Our target is a START domain protein of the coenzyme Q-binding COQ10 family, from Alphaproteobacteria. The site is a largely hydrophobic helical surface, next to a strand and a loop that carry two phenylalanines and a lysine.

Here is the target: MSAEHVERMRLRYRPDDLFELVSDVRRYPDFIKPITAMRITQDDVRDGVGELVAEARIRFKFVREGFTTRVTLDKSARTIDVTYLSGPFHDLANHWRFHELEDGSTLVDFWIRYGFKNPVLQMLLDGNRSRAIRYLISAFEDEAANRYQQVGAQEFDLGPALAALPEPSGASA

And here is our starting minibinder, 71 residues long: LSPREREEARRALVADQKTHVNLAEVRAEHIRQGPGEDEDPEFYYDMPALMERNLVELQRRIDALKRLLGQ

The two are predicted to dock like this:
């Protein structure tokens, strides 16, 4: 059984900067504390377009897992699509979209579908998925402050931008 | 219950009992370890309650499966 989640957050950085940051998977262990290692075993990315294969190791309290994914990047579309190759899941897929807002800031649009083989892990993430995903996005925001200049207004009405996005689907086609 | 339905219920019971034991041990270990360095305090203190809610739901499922199997 798999769970699905959408998380949408405004960050005050340019969409191209956030795409560059999130696509830089090799550096994740430097600033995403639960990620203790990242190994890129295939890299067919040119000018922000293509695929890579990434092996991540996760350590957090009692959780010790490793998994391998295929990451597909498209700089012009500002899309990152992640598919599962091996690890503790029976189902994993994820994508990132970086929508430019009128003030030059970004609505980060994160989607994930996950099903762990271990039902304890499934129950724990299901009970914390919004918190876990918002922690992840906040870690990227903190790193963005080290790399880029902040843009956009301090206050911004997200209503129109959120209304333009589709509702999450419970099933993959 | 058909023989197939009874066997499915037995397998589900064994699986849920194993998960209940495993989750109870994970909960006990989380409490014993205490909050980690730089761990979000809300995460540390909320997790035992989340795990307890899951343990209660697992026990309800186990009890229902036992009743279905006449145990």
């Amino acid at each position: 059984m798999s769970a699905e989640h959408v998380e949408r957050m405004r960050l005050r950085y340019r969409p191209d900067d956030l795409f560059e940051l999130v696509s830089d998977v090799r550096r994740y262990p430097d600033f995403i504390k639960p990620i203790t290692a990242m190994r890129i075993t295939q890299d067919d990315v040119r000018d922000g377009v293509g695929e890579l294969v990434a092996e991540a190791r996760i350590r957090f309290k009692f959780v010790r897992e490793g998994f391998t994914t295929r990451v597909t990047l498209d700089k012009s579309a500002r899309t990152i699509d992640v598919t599962y190759l091996s690890g503790p899941f029976h189902d994993l897929a994820n994508h990132w979209r970086f929508h430019e807002l009128e003030d030059g800031s970004t609505l980060v649009d994160f989607w994930i579908r996950y099903g762990f083989k271990n039902p304890v892990l499934q129950m724990l993430l299901d009970g914390n998925r919004s918190r876990a995903i918002r922690y992840l996005i906040s870690a990227f925001e903190d790193e963005a402050a080290n790399r880029y200049q902040q843009v956009g207004a301090q206050e911004f009405d997200l209503g129109p931008a959120l209304a333009a996005l589709p509702e999450p689907s419970g099933a993959s086609a | 219950l058909s023989p197939r339905e009874r066997e499915e219920a037995r397998r589900a019971l064994v699986a849920d009992q194993k998960t209940h034991v495993n989750l109870a041990e994970v909960r006990a270990e989380h409490i014993r370890q205490g909050p980690g360095e730089d761990e979000d305090p809300e995460f540390y203190y909320d997790m035992p309650a989340l795990m307890e809610r899951n343990l209660v739901e697992l026990q309800r499922r186990i009890d229902a499966l036992k009743r279905l199997l006449g145990q």

Every structure and binding outcome here is a computed prediction, with nothing measured at the bench.

Binder helix 1 runs past target P119, V120, M123 and F62, the following loop meets target K61, and helix 2 lies against target F60 and the stretch from M123 to R131. Edited residues always belong to the binder, and the residues they touch to the target. Each design is built from, and compared with, the working design, meaning the best so far.

We begin with V26F+H30F+F43Q+N54I. V26 rests on target F62, H30 grazes K61, F43 sits against F60, N128 and R131, and N54 meets M123. These edits are expected to weaken binding greatly. No reliable pose emerges. Losing the aromatic ring at 43 is a plausible cause, though the edits cannot be separated.

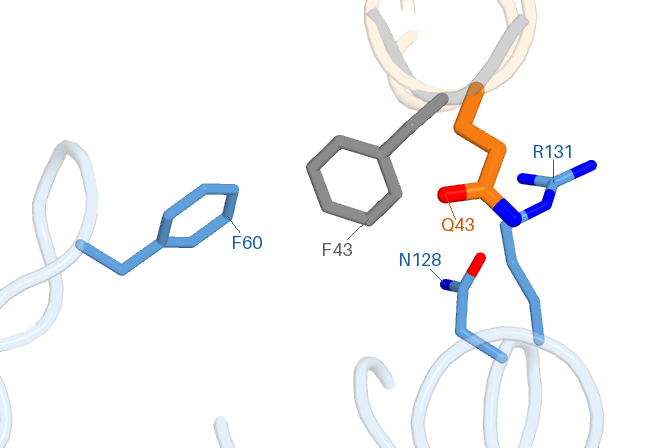
F43Q laid onto the earlier pose near target F60, N128 and R131, with the old side chain gray, the new one orange and target residues blue. Only one of the repeated predictions is pictured each time, with dashes for its possible hydrogen bonds; the description keeps to bonds found in a majority of the models.

Next comes N22F+L23M+L50V+L58F. N22 brushes target V120, L23 presses against it, L50 covers G127, and L58 touches M123. Modelled with the target, this variant seems a far weaker binder. Its placement is uncertain, which suggests that being hydrophobic is not enough here and shape matters too.

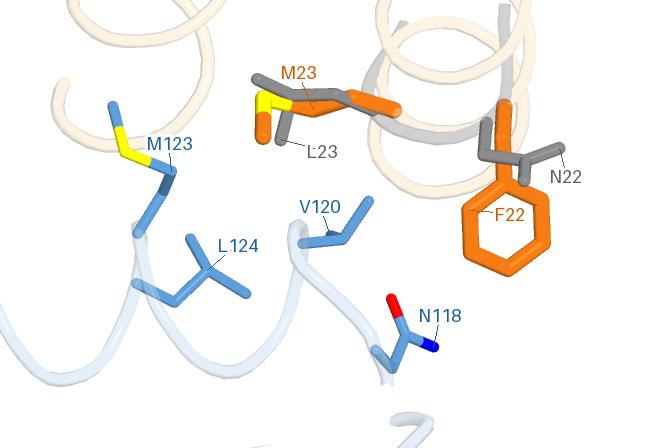
L23M and N22F beside target N118, V120, M123 and L124.

In N22M+M47E+L50M+L58F, we revisit the positions facing target V120, G127 and M123, and add M47, which lies on L124. The combination seems to hurt predicted binding badly. There is no dependable pose to inspect, but putting a charged glutamate against leucine is probably costly.

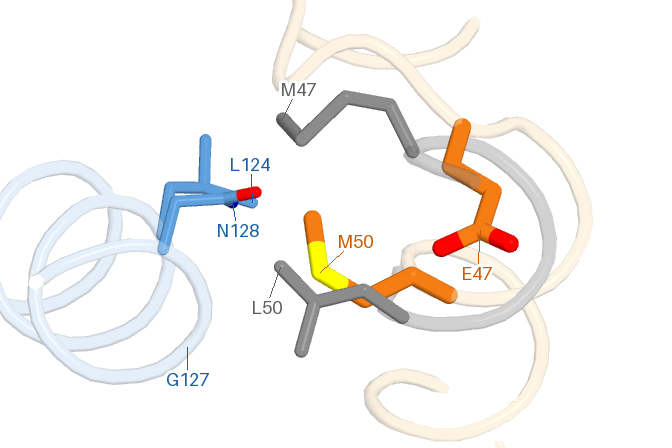
L50M and M47E with target L124, G127 and N128.

Now take Y44F+N54L. Y44 only skims target K61, while N54 sits on M123. What happens to predicted binding is that it drops steeply. The binder finds no settled position, and the old contacts do not explain why.

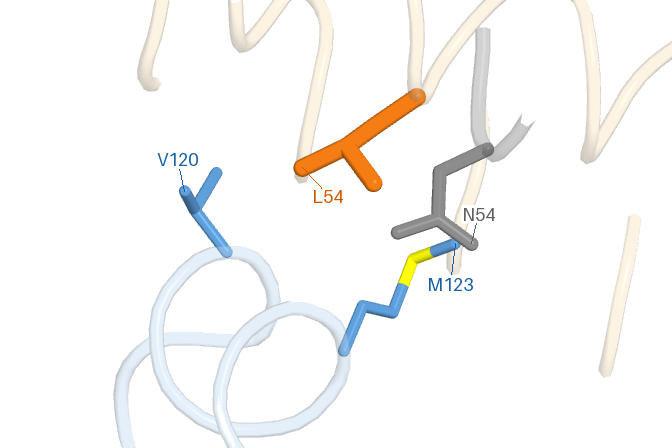
N54L near target V120 and M123.

Then we have L23R+D38N+M47F+L58V. L23, M47 and L58 touch target V120, L124 and M123 respectively, and loop residue D38 forms a salt bridge with target K33. The computed consequence is that binding worsens sharply. Without a trustworthy pose, we can only suspect the charge introduced beside valine, the removed salt bridge or the resized hydrophobic side chains.

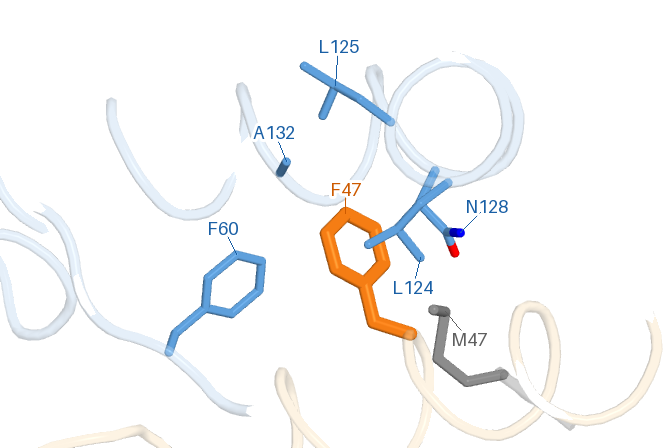
M47F among target F60, L124, L125, N128 and A132.

K18A+N54L pairs a helix 1 lysine that has no steady partner with the asparagine on target M123. The pair is expected to weaken binding. The pose is again unresolved. Suspicion falls on N54L, now in two losing designs, but neither tests it alone.

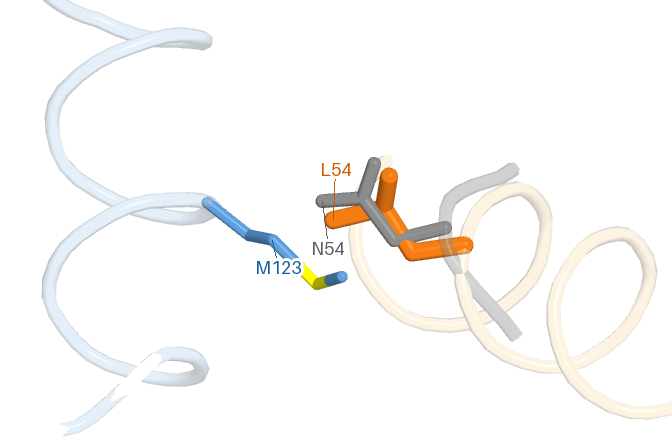
N54L with target M123.

Consider L23K+E37D+D46L+L58F. L23 and L58 lie on target V120 and M123, E37 has no lasting contact, and D46 forms a salt bridge with R131. The modelled variant looks like a weaker binder. It cannot be placed reliably. Leucine cannot pair with arginine's charge, and lysine is a poor match for valine, so either edit may contribute.

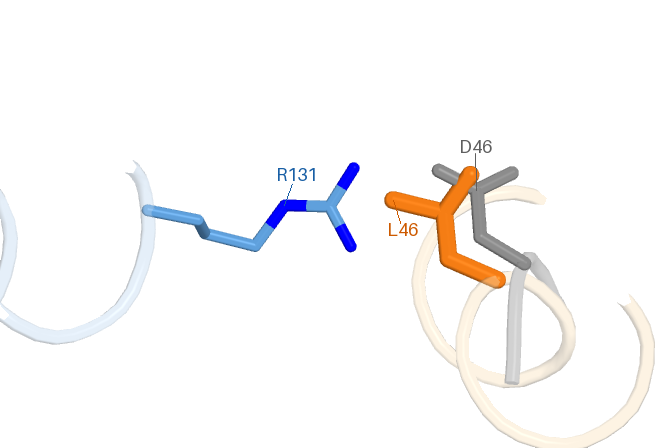
D46L laid onto the earlier pose, beside target R131.

With R10E+Q33M we are on helix 1, where R10 makes no steady contact and Q33 hydrogen bonds to target K61. These edits seem not to matter for predicted binding. E10 remains unengaged, while M33 leans on K61, perhaps trading the hydrogen bond evenly for contact with lysine's hydrocarbon stem. The starting sequence remains our working design.

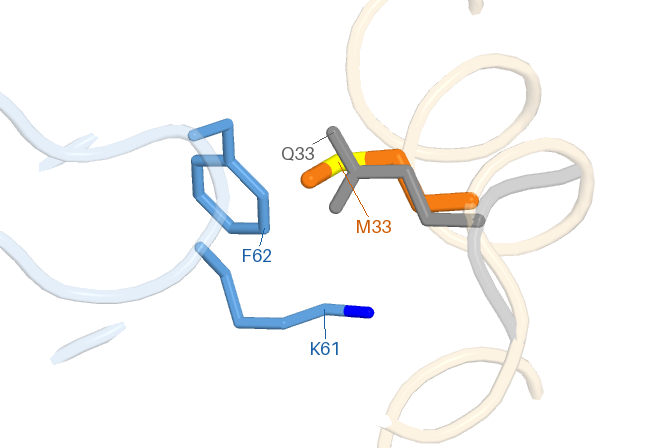
Q33M beside target K61 and F62.

We turn to L23Q+E37L+E39Y+L50A. L23 and L50 cover target V120 and G127, E37 has no regular partner, and E39 lies along K61 and pairs with its charge. Predicted binding goes down a long way. No convincing complex forms, possibly because hydrophobic cover and a salt bridge are removed together.

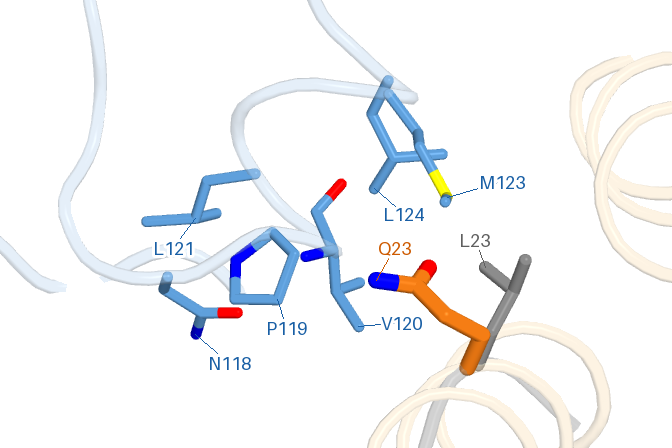
L23Q laid onto the earlier pose, near target P119, V120, M123 and L124.

Y44F+P48L changes helix 2, where Y44 grazes target K61 and P48 has no steady contact. Here the predicted consequence is that binding improves greatly. Neither new residue holds on to the target. Elsewhere, binder V26 gains contact with V120 and binder L50 with L124, while binder F43 leaves N128.

Proline lacks the backbone hydrogen that helices use for hydrogen bonding, so leucine may let helix 2 form and seat better. That is an inference, and Y44F may share the credit. Both edits enter the working design.

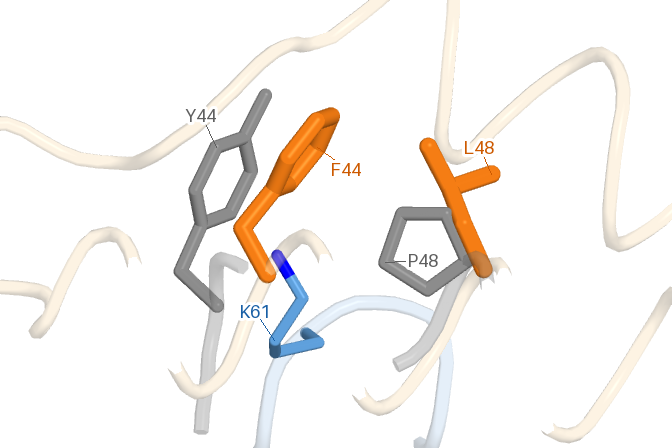
Y44F and P48L, with target K61.

On that background comes R10E+Q33M+E42Q+N54L. R10, E42 and now also Q33 lack steady contacts, while N54 still meets target M123. This set is expected to improve binding. M33 rests against K61 and L54 against M123, E10 and Q42 remain unengaged, and binder T19 loses its contact with M123.

Leucine is a natural neighbor for methionine, yet N54L appeared in two losing designs. Perhaps it needs the edited helix 2, or perhaps its companions supply the gain. All four edits join the working design.

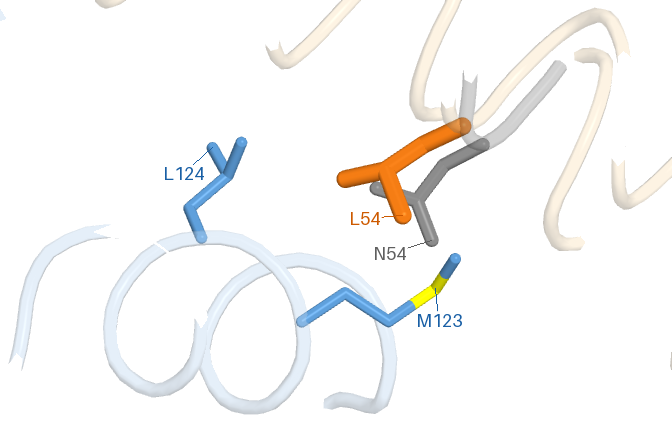
N54L near target M123 and L124.

Next is H30Q+M33W+G34Q+D46Q. H30 brushes target K61 and F62, M33 leans on K61, G34 makes a backbone hydrogen bond to it, and D46 pairs with R131. In the model, this appears to be a much weaker binder. No clear pose survives. Crowding around K61, lost glycine flexibility and the missing charge at 46 are all candidate reasons.

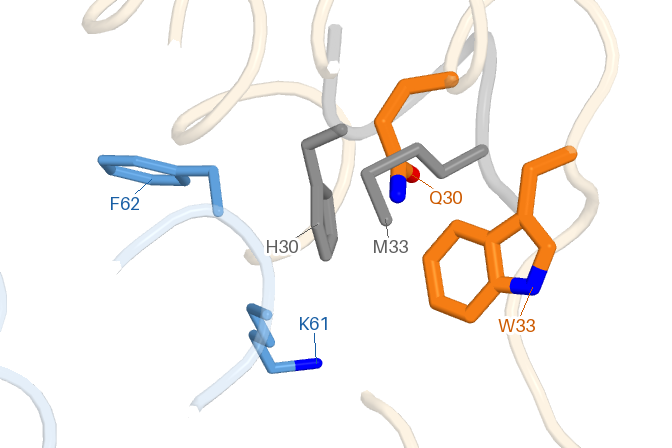
M33W and H30Q with target K61 and F62.

In N22F+L50T, the asparagine lightly touches target V120, and the leucine spans L124 and G127. The pair seems to hurt computed binding severely. The binder's position becomes uncertain. Glycine leaves room on the target helix that leucine may fill better than the shorter threonine, though the ring at 22 could also interfere.

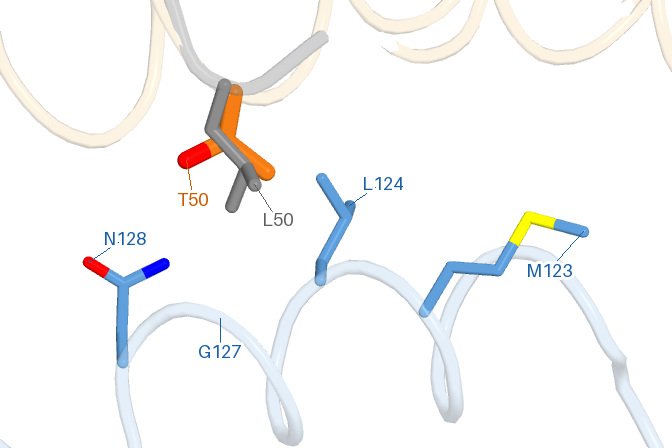
L50T facing target M123, L124, G127 and N128.

N22M+H30Q changes two glancing contacts, N22 with target V120 and H30 with K61 and F62. What predicted binding does here is go down. M22 settles on V120, Q30 hydrogen bonds to K61 and touches F62, and binder F43 reaches K61. But binder M33 and G34 both let go of K61, so the new contacts may be worth less than those they displace.

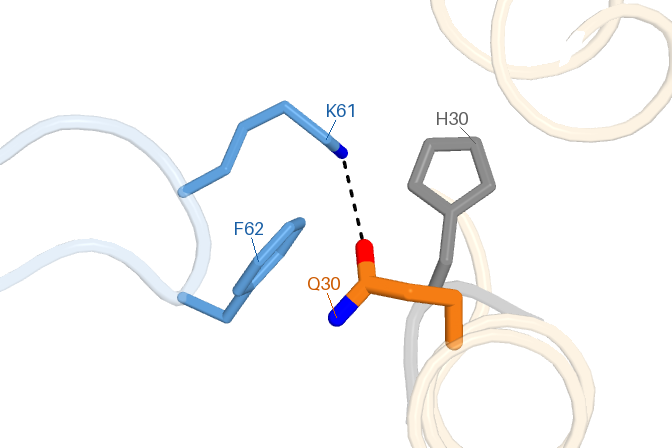
H30Q beside target K61 and F62.

G34W+E39Q alters the loop, where G34 holds target K61 through its backbone and E39 holds it through packing and a salt bridge. The modelled result is that binding worsens greatly. Neither new residue keeps a steady contact. Losing that grip on K61 probably explains the fall, though we cannot divide the blame.

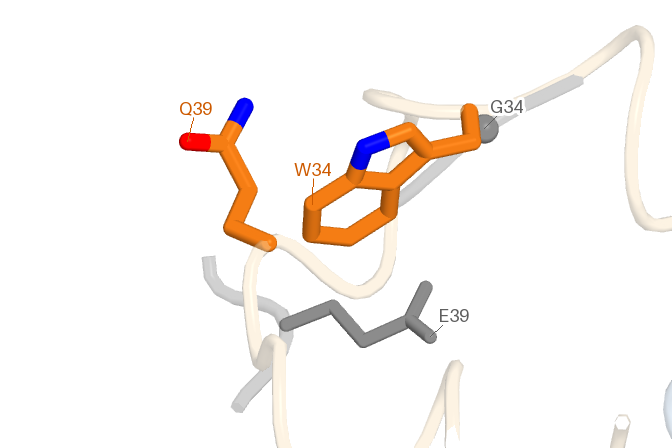
E39Q and G34W, with the old binder laid onto the new pose and no target residue close enough to draw.

The best design overall is therefore R10E+Q33M+E42Q+Y44F+P48L+N54L, with a confidently modelled interface and far better predicted binding than the start.

Its sequence is: LSPREREEAERALVADQKTHVNLAEVRAEHIRMGPGEDEDPQFFYDMLALMERLLVELQRRIDALKRLLGQ

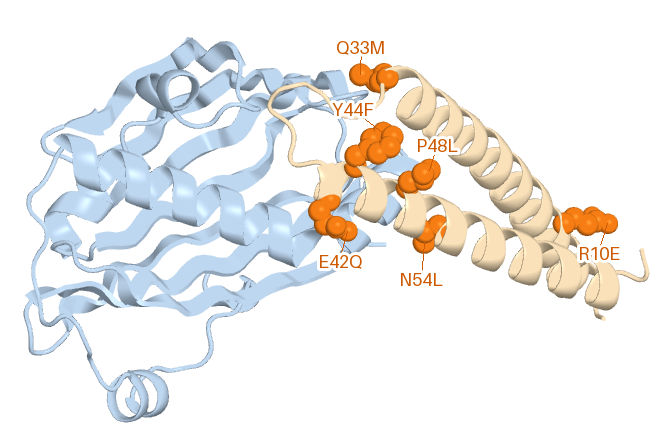
The whole final complex, with the target pale blue, the binder pale orange and side chains that differ from the start as orange spheres.

So what does this target want? The predictions favor well-fitted, mostly hydrophobic side chains: binder T19 on target P119, L23 on V120, V26 on F62, L50 over L124 and G127, M51 against F62 and L124, and L54 on M123. They retain an aromatic F43 against target F60 and R131, with an acidic D46 pairing with that arginine. Around target K61, they favor a flexible M33, the backbone of G34 and an acidic E39. Behind the interface, they prefer helix 2 with F44 and with leucine in place of proline at 48.

The things to avoid are less certain, because every edit came with others. The predictions lean against polar or charged residues at binder 23, shorter side chains at 50, bulk at 22 or 34, replacing H30 or L58, and removing the acids that face target K61 and R131.